Q: The target is a carrier domain-containing protein from Eubacterium sp.: MDKIYDILRRIKDMEYSEETKLFSSGIMDSFDMVMLVNLLMDEYKIKVSPAHINLENFDTPKKINDYLSRRSPLPLNQV

The starting antibody Fv, with heavy (HC) and light (LC) chains each numbered sequentially, is: VH: QVQLQESGGGLVNLGGSMTLSCVASGFDFSEYYMSWVRQTPEKTLELVAAIRRSGSATYYPDTLKGRVTISRDNAKKTLYLQMSSLNFEDTALYYCARINSLKENTDYWGQGTTVTVSS VL: DIELTQSPPSLPVSLGDQVSISCRSSQSLDSSFGFILLHWYLQKPGQSPKLVIYKVSERSSGVPDRFSGSGSGTDFTLKISRVAAEDLGLYFCSQMIFLPFTFGSGTKLEIK

Predicted complex (target, then binder):
């Protein structure tokens, strides 16, 4: 979770909670999402398919964390 | 009216360095992601770098990492590209391009500035 | 990187013709987050690229309705129903779903 919040603050510097609606609220736009996905792939060393780029996976920090857990067999806060 | 004007191109020796500039007007520069896109002599378009509104986040293609730096001065409404260790493949027309986050495209491009790498 | 392959690379036409330009992506661009980020640009001789169609089918401001775009997945098409002289030039498709943004190989629309 801490890495996710750090990445989000680089894109838009504000306070976030697990339930903050990032995209459906209009806080972030579609290009912010392109940058977010790029930063997440670099940080977590994963690939994200275009089909996975949706509100179900990315609209809140909690959803992002859950998505990253499904792409990695290890919890997100482990190296 | 949106305007982007690139400068700083010219002839440069193999292995040399140079800095390109792009002066923006007609829009709120600090609210837009910006990019450099180059067009090779074969007319291929390639992203060179992109930068967030505040400048806190940047992107470079893997083939250019370590040789290029994008930066911006929002007070001067100016975008920069620093390039080093130039090779023949860097010969191109370099465009400054605004990223429209709402339409999610590069909606305005400058006229470009030509970089020619020679021996 | 997502490769975009355009066909044909050159398209000779007569004014008034209806034409289609194809763009094929190396992987699906389908996403349910907003829209498909596939765009079309026209570069006239001696000019910079200008946006014609964005998000597959949306015309940019000032673009006449003879331009239309369609497609999904990996296959996309730009159609021009009645080619005018101002439509001639080099067309690029582009994707902006992943960094780096990539551009198609280009299609030159020219008078036969």
């Amino acid at each position: 979770m801490d890495k996710i919040y750090d990445i989000l603050r680089r894109i838009k510097d504000m306070e976030y909670s697990e339930e903050t609606k990032l995209f459906s609220s209009g806080i972030m736009d579609s290009f912010d999402m392109v940058m977010l996905v790029n930063l997440l792939m670099d940080e977590y060393k994963i690939k994200v398919s275009p089909a996975h780029i949706n509100l179900e996976n990315f609209d809140t920090p909690k959803k992002i964390n859950d998505y990253l857990s499904r792409r990695s067999p290890l919890p997100l806060n482990q190296v | 009216q949106v305007q982007l004007q690139e400068s700083g191109g010219g002839l440069v020796n193999l292995g040399g360095s140079m800095t390109l500039s792009c002066v923006a007007s007609g829009f709120d520069f600090s609210e837009y992601y910006m990019s450099w896109v180059r067009q090779t002599p074969e007319k291929t378009l390639e992203l060179v770098a992109a930068i967030r509104r505040s400048g806190s986040a940047t992107y470079y293609p893997d083939t250019l990492k370590g040789r290029v730096t994008i930066s911006r001065d929002n007070a001067k409404k100016t975008l920069y590209l620093q390039m080093s260790s130039l090779n023949f493949e860097d010969t191109a027309l370099y465009y400054c391009a605004r990223i429209n986050s709402l339409k999610e495209n590069t909606d305005y491009w400058g006229q470009g500035t030509t970089v020619t790498v020679s021996s | 990187d997502i490769e975009l392959t355009q066909s044909p690379p050159s398209l000779p036409v007569s004014l008034g013709d209806q034409v289609s330009i194809s763009c094929r992506s190396s992987q699906s661009l389908d996403s349910s987050f907003g829209f498909i980020l596939l765009h079309w640009y026209l570069q006239k001789p001696g000019q910079s690229p200008k946006l014609v169609i964005y998000k597959v089918s949306e015309r940019s401001s000032g673009v006449p309705d003879r331009f239309s775009g369609s497609g999904s997945g990996t296959d996309f098409t730009l159609k021009i129903s009645r080619v005018a002289a101002e439509d001639l030039g080099l067309y690029f498709c582009s994707q902006m779903i992943f960094l780096p943004f990539t551009f198609g190989s280009g299609t030159k629309l020219e008078i036969k």

A: All structures and effects on binding here are computed, not measured.

Q: What does HC Y33V with LC D30M+S31A+F98N do?

A: It is predicted to be severely damaging. Beforehand, HC Y33 touches target F31 and M35 and hydrogen-bonds to D32. LC D30 makes a backbone bond with target A51, LC S31 grazes P50, and LC F98 covers a largely nonpolar patch including V37, P50 and I53. The variant cannot be placed reliably, so the cause is unresolved.

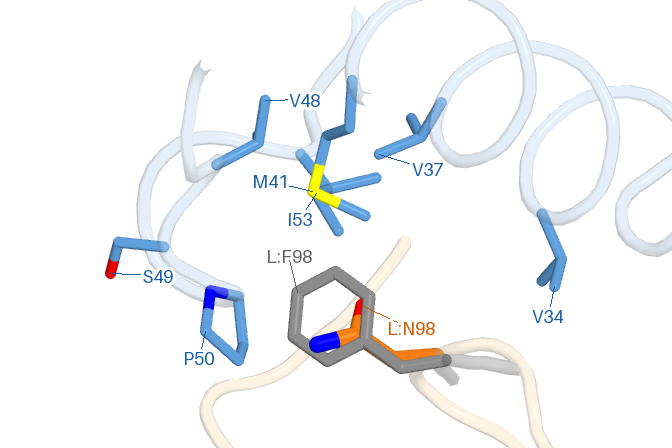
LC F98N near target V37, P50 and I53, with the old side chain gray, the new one orange and target residues blue. Dashes in these pictures mark polar contacts in a single prediction; the text goes by what most predictions agree on, which may be fewer bonds.

Q: And HC S56E+I99R?

A: Predicted binding is greatly reduced, with no dependable structure. HC S56 originally bonds to the backbone of target R10, and HC I99 meets target F31. Burying arginine's charge there could be costly, though the glutamate may also contribute.

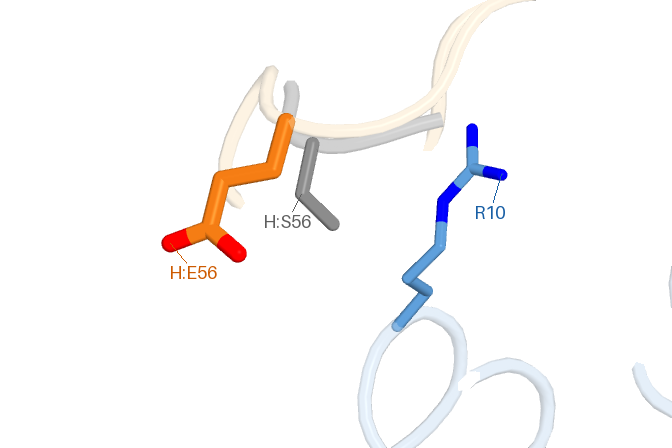
HC S56E beside target R10, with the variant laid onto the earlier pose.

Q: What about HC I99L with LC L99F?

A: This is a far better predicted binder and becomes the running best. HC L99 in CDR-H3 keeps target F31, while LC F99 in CDR-L3 keeps V34, M35 and N38. HC S101 also reaches F31, and LC F98 loses M41. With partners so similar, a snugger hydrophobic fit is plausible, but neither swap is isolated.

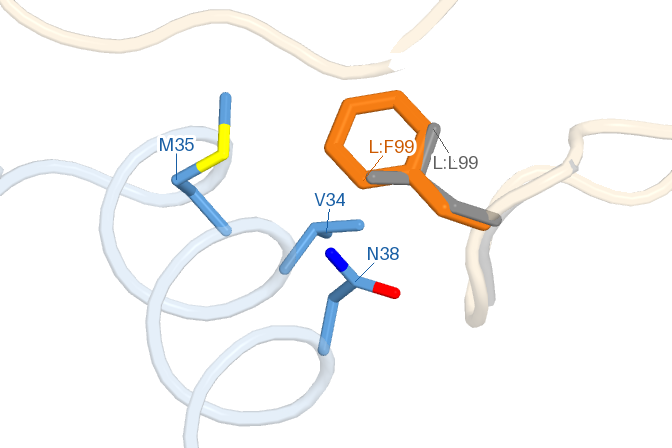
LC L99F beside target V34, M35 and N38.

Q: How does HC L99V with LC F99Y fare?

A: It is computed to be highly unfavorable, and its placement is uncertain. Valine may be too short for target F31, or tyrosine's hydroxyl may be awkward near V34 and M35.

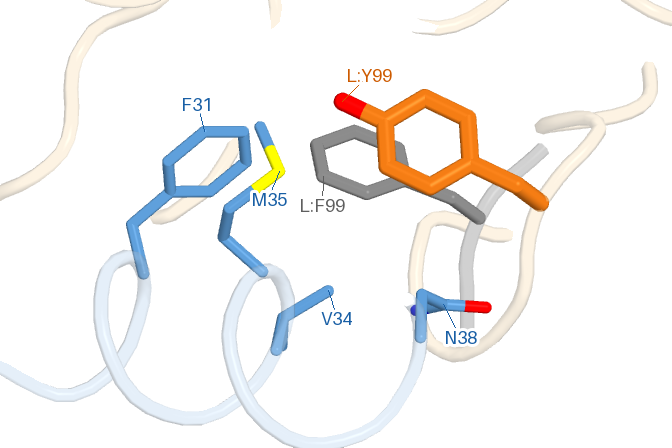
LC F99Y near target F31, V34, M35 and N38.

Q: What comes of LC S31P+F33L+M96S+F98V?

A: The combination is predicted to be advantageous, and all four swaps join the running best. LC P31 loses serine's light touch on target P50. LC L33 only brushes L55, where phenylalanine covered M33, I53, N54 and L55. LC V98 gives up most of its patch, LC S96 still grazes V34, and HC E104 loses its bond to target S30. These thinner contacts do not explain the gain.

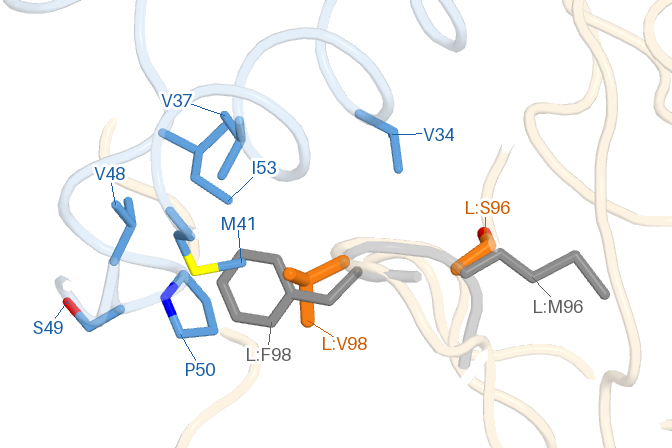
LC F98V+M96S near target V34, V37, P50 and I53.

Q: What about HC S101F with LC Q27L?

A: Predicted binding is reduced. HC F101 keeps target F31 and a backbone bond to S30, but has no hydroxyl to bond with D29. LC L27 sits more firmly against target P50, while LC S32 loses its bond to N54. The lost hydrogen bonds may outweigh the added packing.

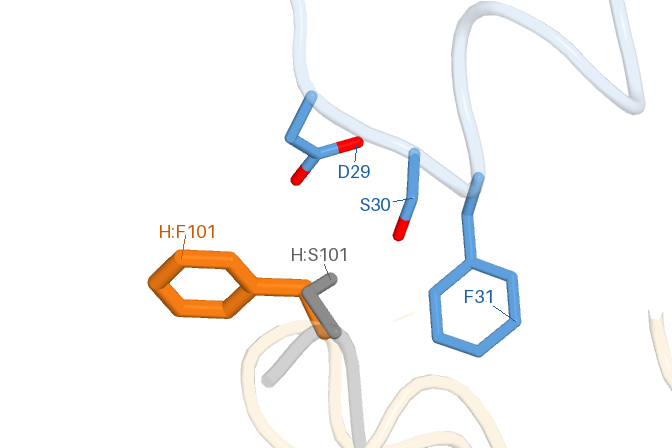
HC S101F beside target D29, S30 and F31.

Q: And HC Y33I+A57G?

A: This design is a much poorer predicted binder, with no trustworthy placement. Both original residues touch target M35. Isoleucine cannot make tyrosine's bond to D32, and glycine may loosen CDR-H2, but either explanation is tentative.

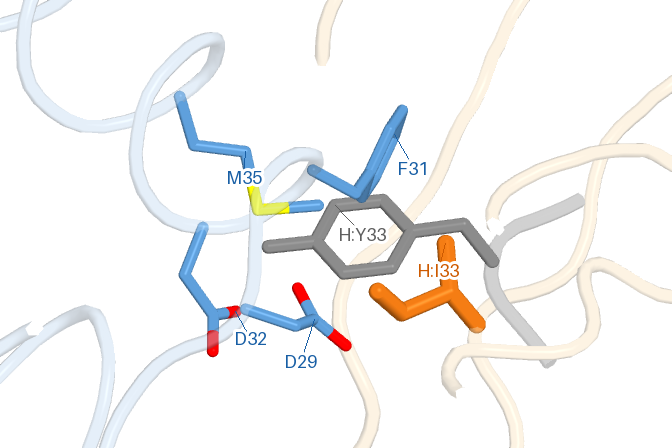
HC Y33I near target F31, D32 and M35.

Q: What happens with HC Y33A+N105D?

A: It is predicted to be tolerated, with about the same result, so the running best stands. HC A33 keeps target F31 but loses M35 and D32, and HC D105 loses a faint F31 contact. HC R53 also loses its salt bridge to D32. New contacts may compensate: HC A50 reaches F31, LC S32 bonds to the I53 backbone, and HC S56 switches from R10 to I11. The tyrosine thus appears dispensable here.

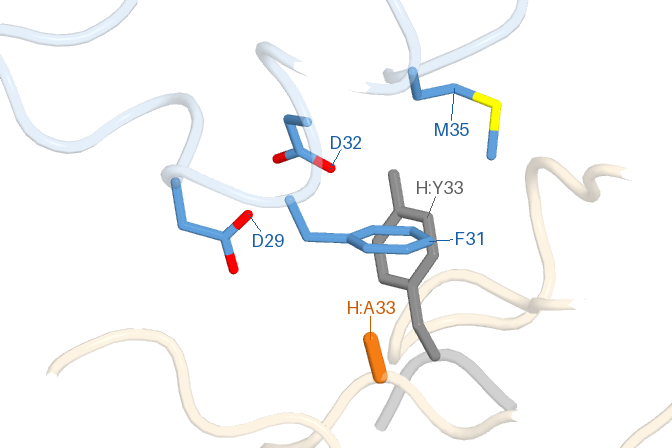
HC Y33A near target F31, D32 and M35.

Q: How about HC Y59F+L99Y?

A: The pair is predicted to diminish binding sharply. HC F59 still meets target N38, and HC Y99 keeps F31 while adding a bond to S30. Despite other gains, HC Y33 loses M35, HC R53 loses D32, and HC S101 loses its backbone bond to S30. The bulky ring at HC 99 may displace its neighbors.

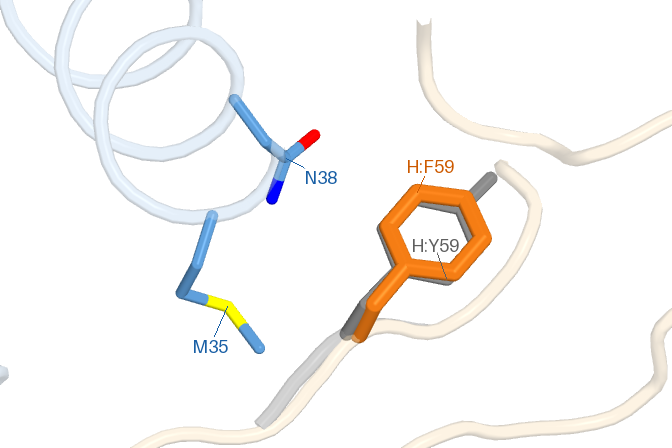
HC Y59F beside target M35 and N38.

Q: What does LC S32V+F99L do?

A: It is computed to be unfavorable. LC V32 touches target N54 but cannot make serine's hydrogen bond. LC L99 keeps V34 and N38 but loses M35. This fits a preference for the larger phenylalanine, although the missing bond could also be responsible.

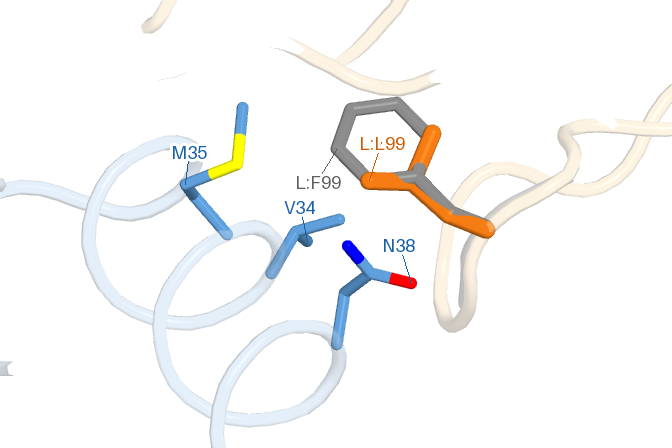
LC F99L beside target V34, M35 and N38.

Q: And HC L99P with LC S28F?

A: These swaps are predicted to be very damaging. HC P99 still meets target F31, while LC F28 loses a slight contact with P50. HC S101 loses D29, S30 and F31, although HC L102 and LC L33 gain contacts. Proline's constrained backbone may reshape CDR-H3.

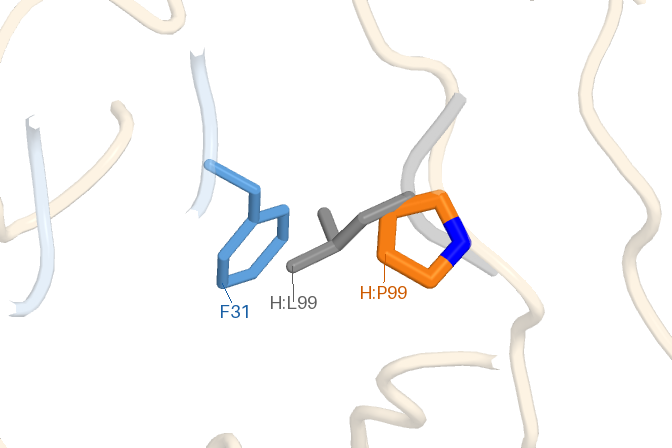
HC L99P beside target F31.

Q: What about HC N105R with LC S96N+F99Y+F101Y?

A: This is a poorer predicted binder. LC Y99 keeps phenylalanine's partners, and LC N96 still grazes target V34. LC Y101 keeps V34 but loses F31, as HC R105 loses its faint F31 contact. Some packing appears elsewhere, but LC S32 loses its bond to N54. Extra polarity may suit the hydrophobic F31 and V34 surface badly.

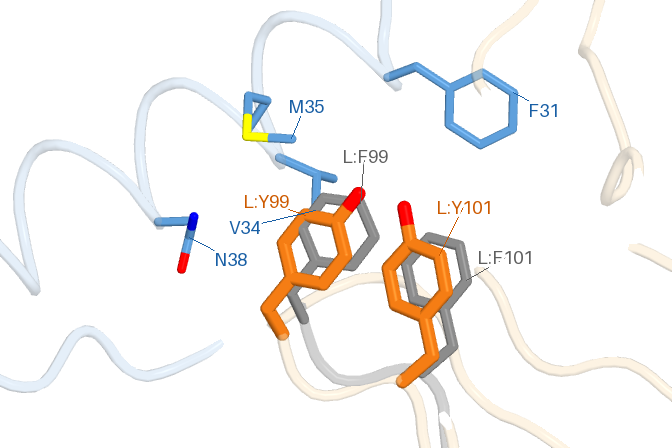
LC F99Y+F101Y near target F31, V34, M35 and N38.

Q: How does HC Y33P+R53V fare?

A: Predicted binding is strongly reduced. HC P33 keeps only target F31, and HC V53 loses arginine's salt bridges to D29 and D32. HC L99 also loses F31, and HC S101 its bonds to D29 and S30, despite new packing elsewhere. Since alanine is tolerated at HC 33, the lost charge pairing or proline's rigidity seems likelier to matter than the missing ring.

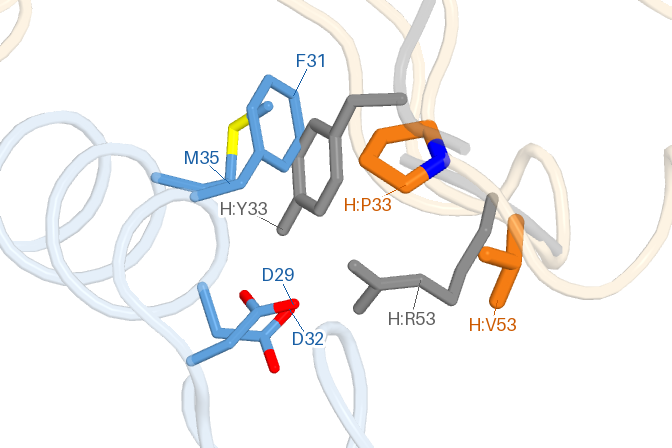
HC Y33P+R53V near target D29, F31, D32 and M35.

Q: And HC T58L+L99I?

A: It is computed to be strongly unfavorable, without a reliable structure. HC T58 originally skims target M35 and N38, where leucine might crowd the interface. Isoleucine at HC 99 meets F31 in the starting design, so it can fit, though perhaps less well than leucine.

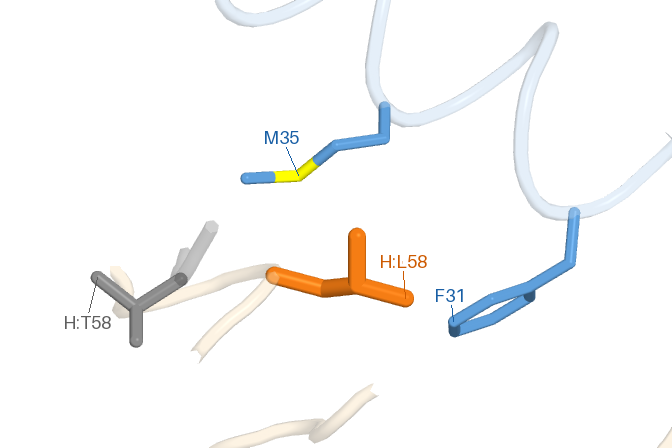
HC T58L near target F31 and M35.

Q: What comes of HC R52N+N105A?

A: The pair is predicted to boost binding and becomes the running best. HC R52 touches target I11 and bonds to its backbone, whereas N52 bonds to the backbones of both R10 and I11. HC A105 still grazes F31, and HC S101 loses its backbone bond to S30. A compact amide may suit this helix end better than a long cation near R10, though alanine could share the credit.

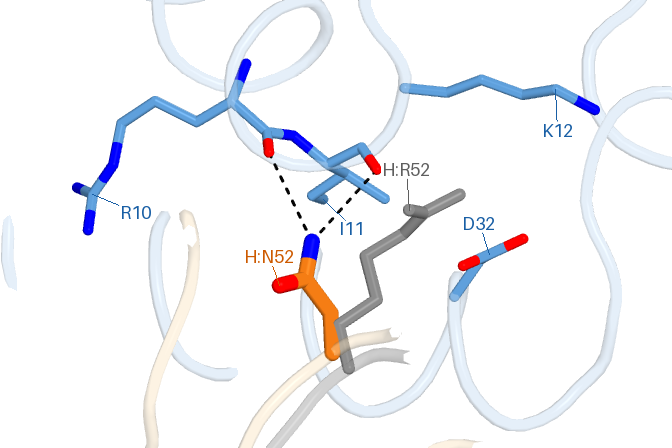
HC R52N near target R10, I11, K12 and D32.

Q: Which design is best overall?

A: That last one, a far better predicted binder than the start, with a confidently modelled interface. It carries HC R52N+I99L+N105A and LC S31P+F33L+M96S+F98V+L99F.

Its sequence is: VH: QVQLQESGGGLVNLGGSMTLSCVASGFDFSEYYMSWVRQTPEKTLELVAAINRSGSATYYPDTLKGRVTISRDNAKKTLYLQMSSLNFEDTALYYCARLNSLKEATDYWGQGTTVTVSS VL: DIELTQSPPSLPVSLGDQVSISCRSSQSLDPSLGFILLHWYLQKPGQSPKLVIYKVSERSSGVPDRFSGSGSGTDFTLKISRVAAEDLGLYFCSQSIVFPFTFGSGTKLEIK

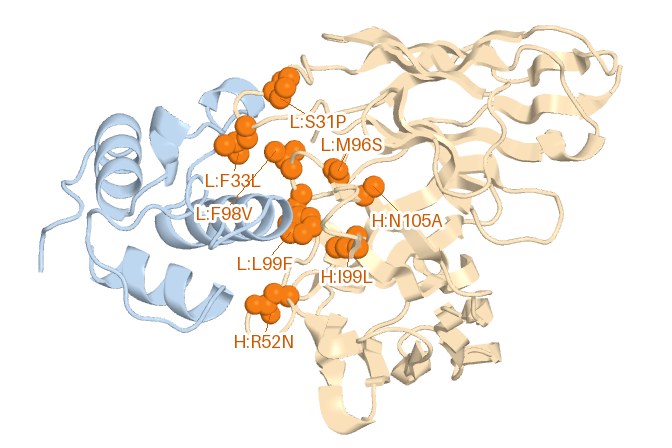
The final complex, with the target pale blue, the binder pale orange and side chains that differ from the start as orange spheres.

Q: What does this target want from a binder?

A: The predictions favor hydrophobic cover for target F31, V34 and M35, supplied by leucine at HC 99 and phenylalanine at LC 99 and LC 101. HC Y33 contributes but appears replaceable by alanine.

Around that core, they favor polar partners: arginine at HC 53 for target D29 and D32, serine at HC 101 for D29, and small hydrogen-bonding residues, HC N52 and S56, for the backbone around R10 and I11. Large aromatics at LC 33 and LC 98 appear unnecessary.

They disfavor designs that replace HC L99, put tyrosine at LC 99, or strip the polar partners from target D29. Because every swap comes with others, these preferences for individual positions remain inferences.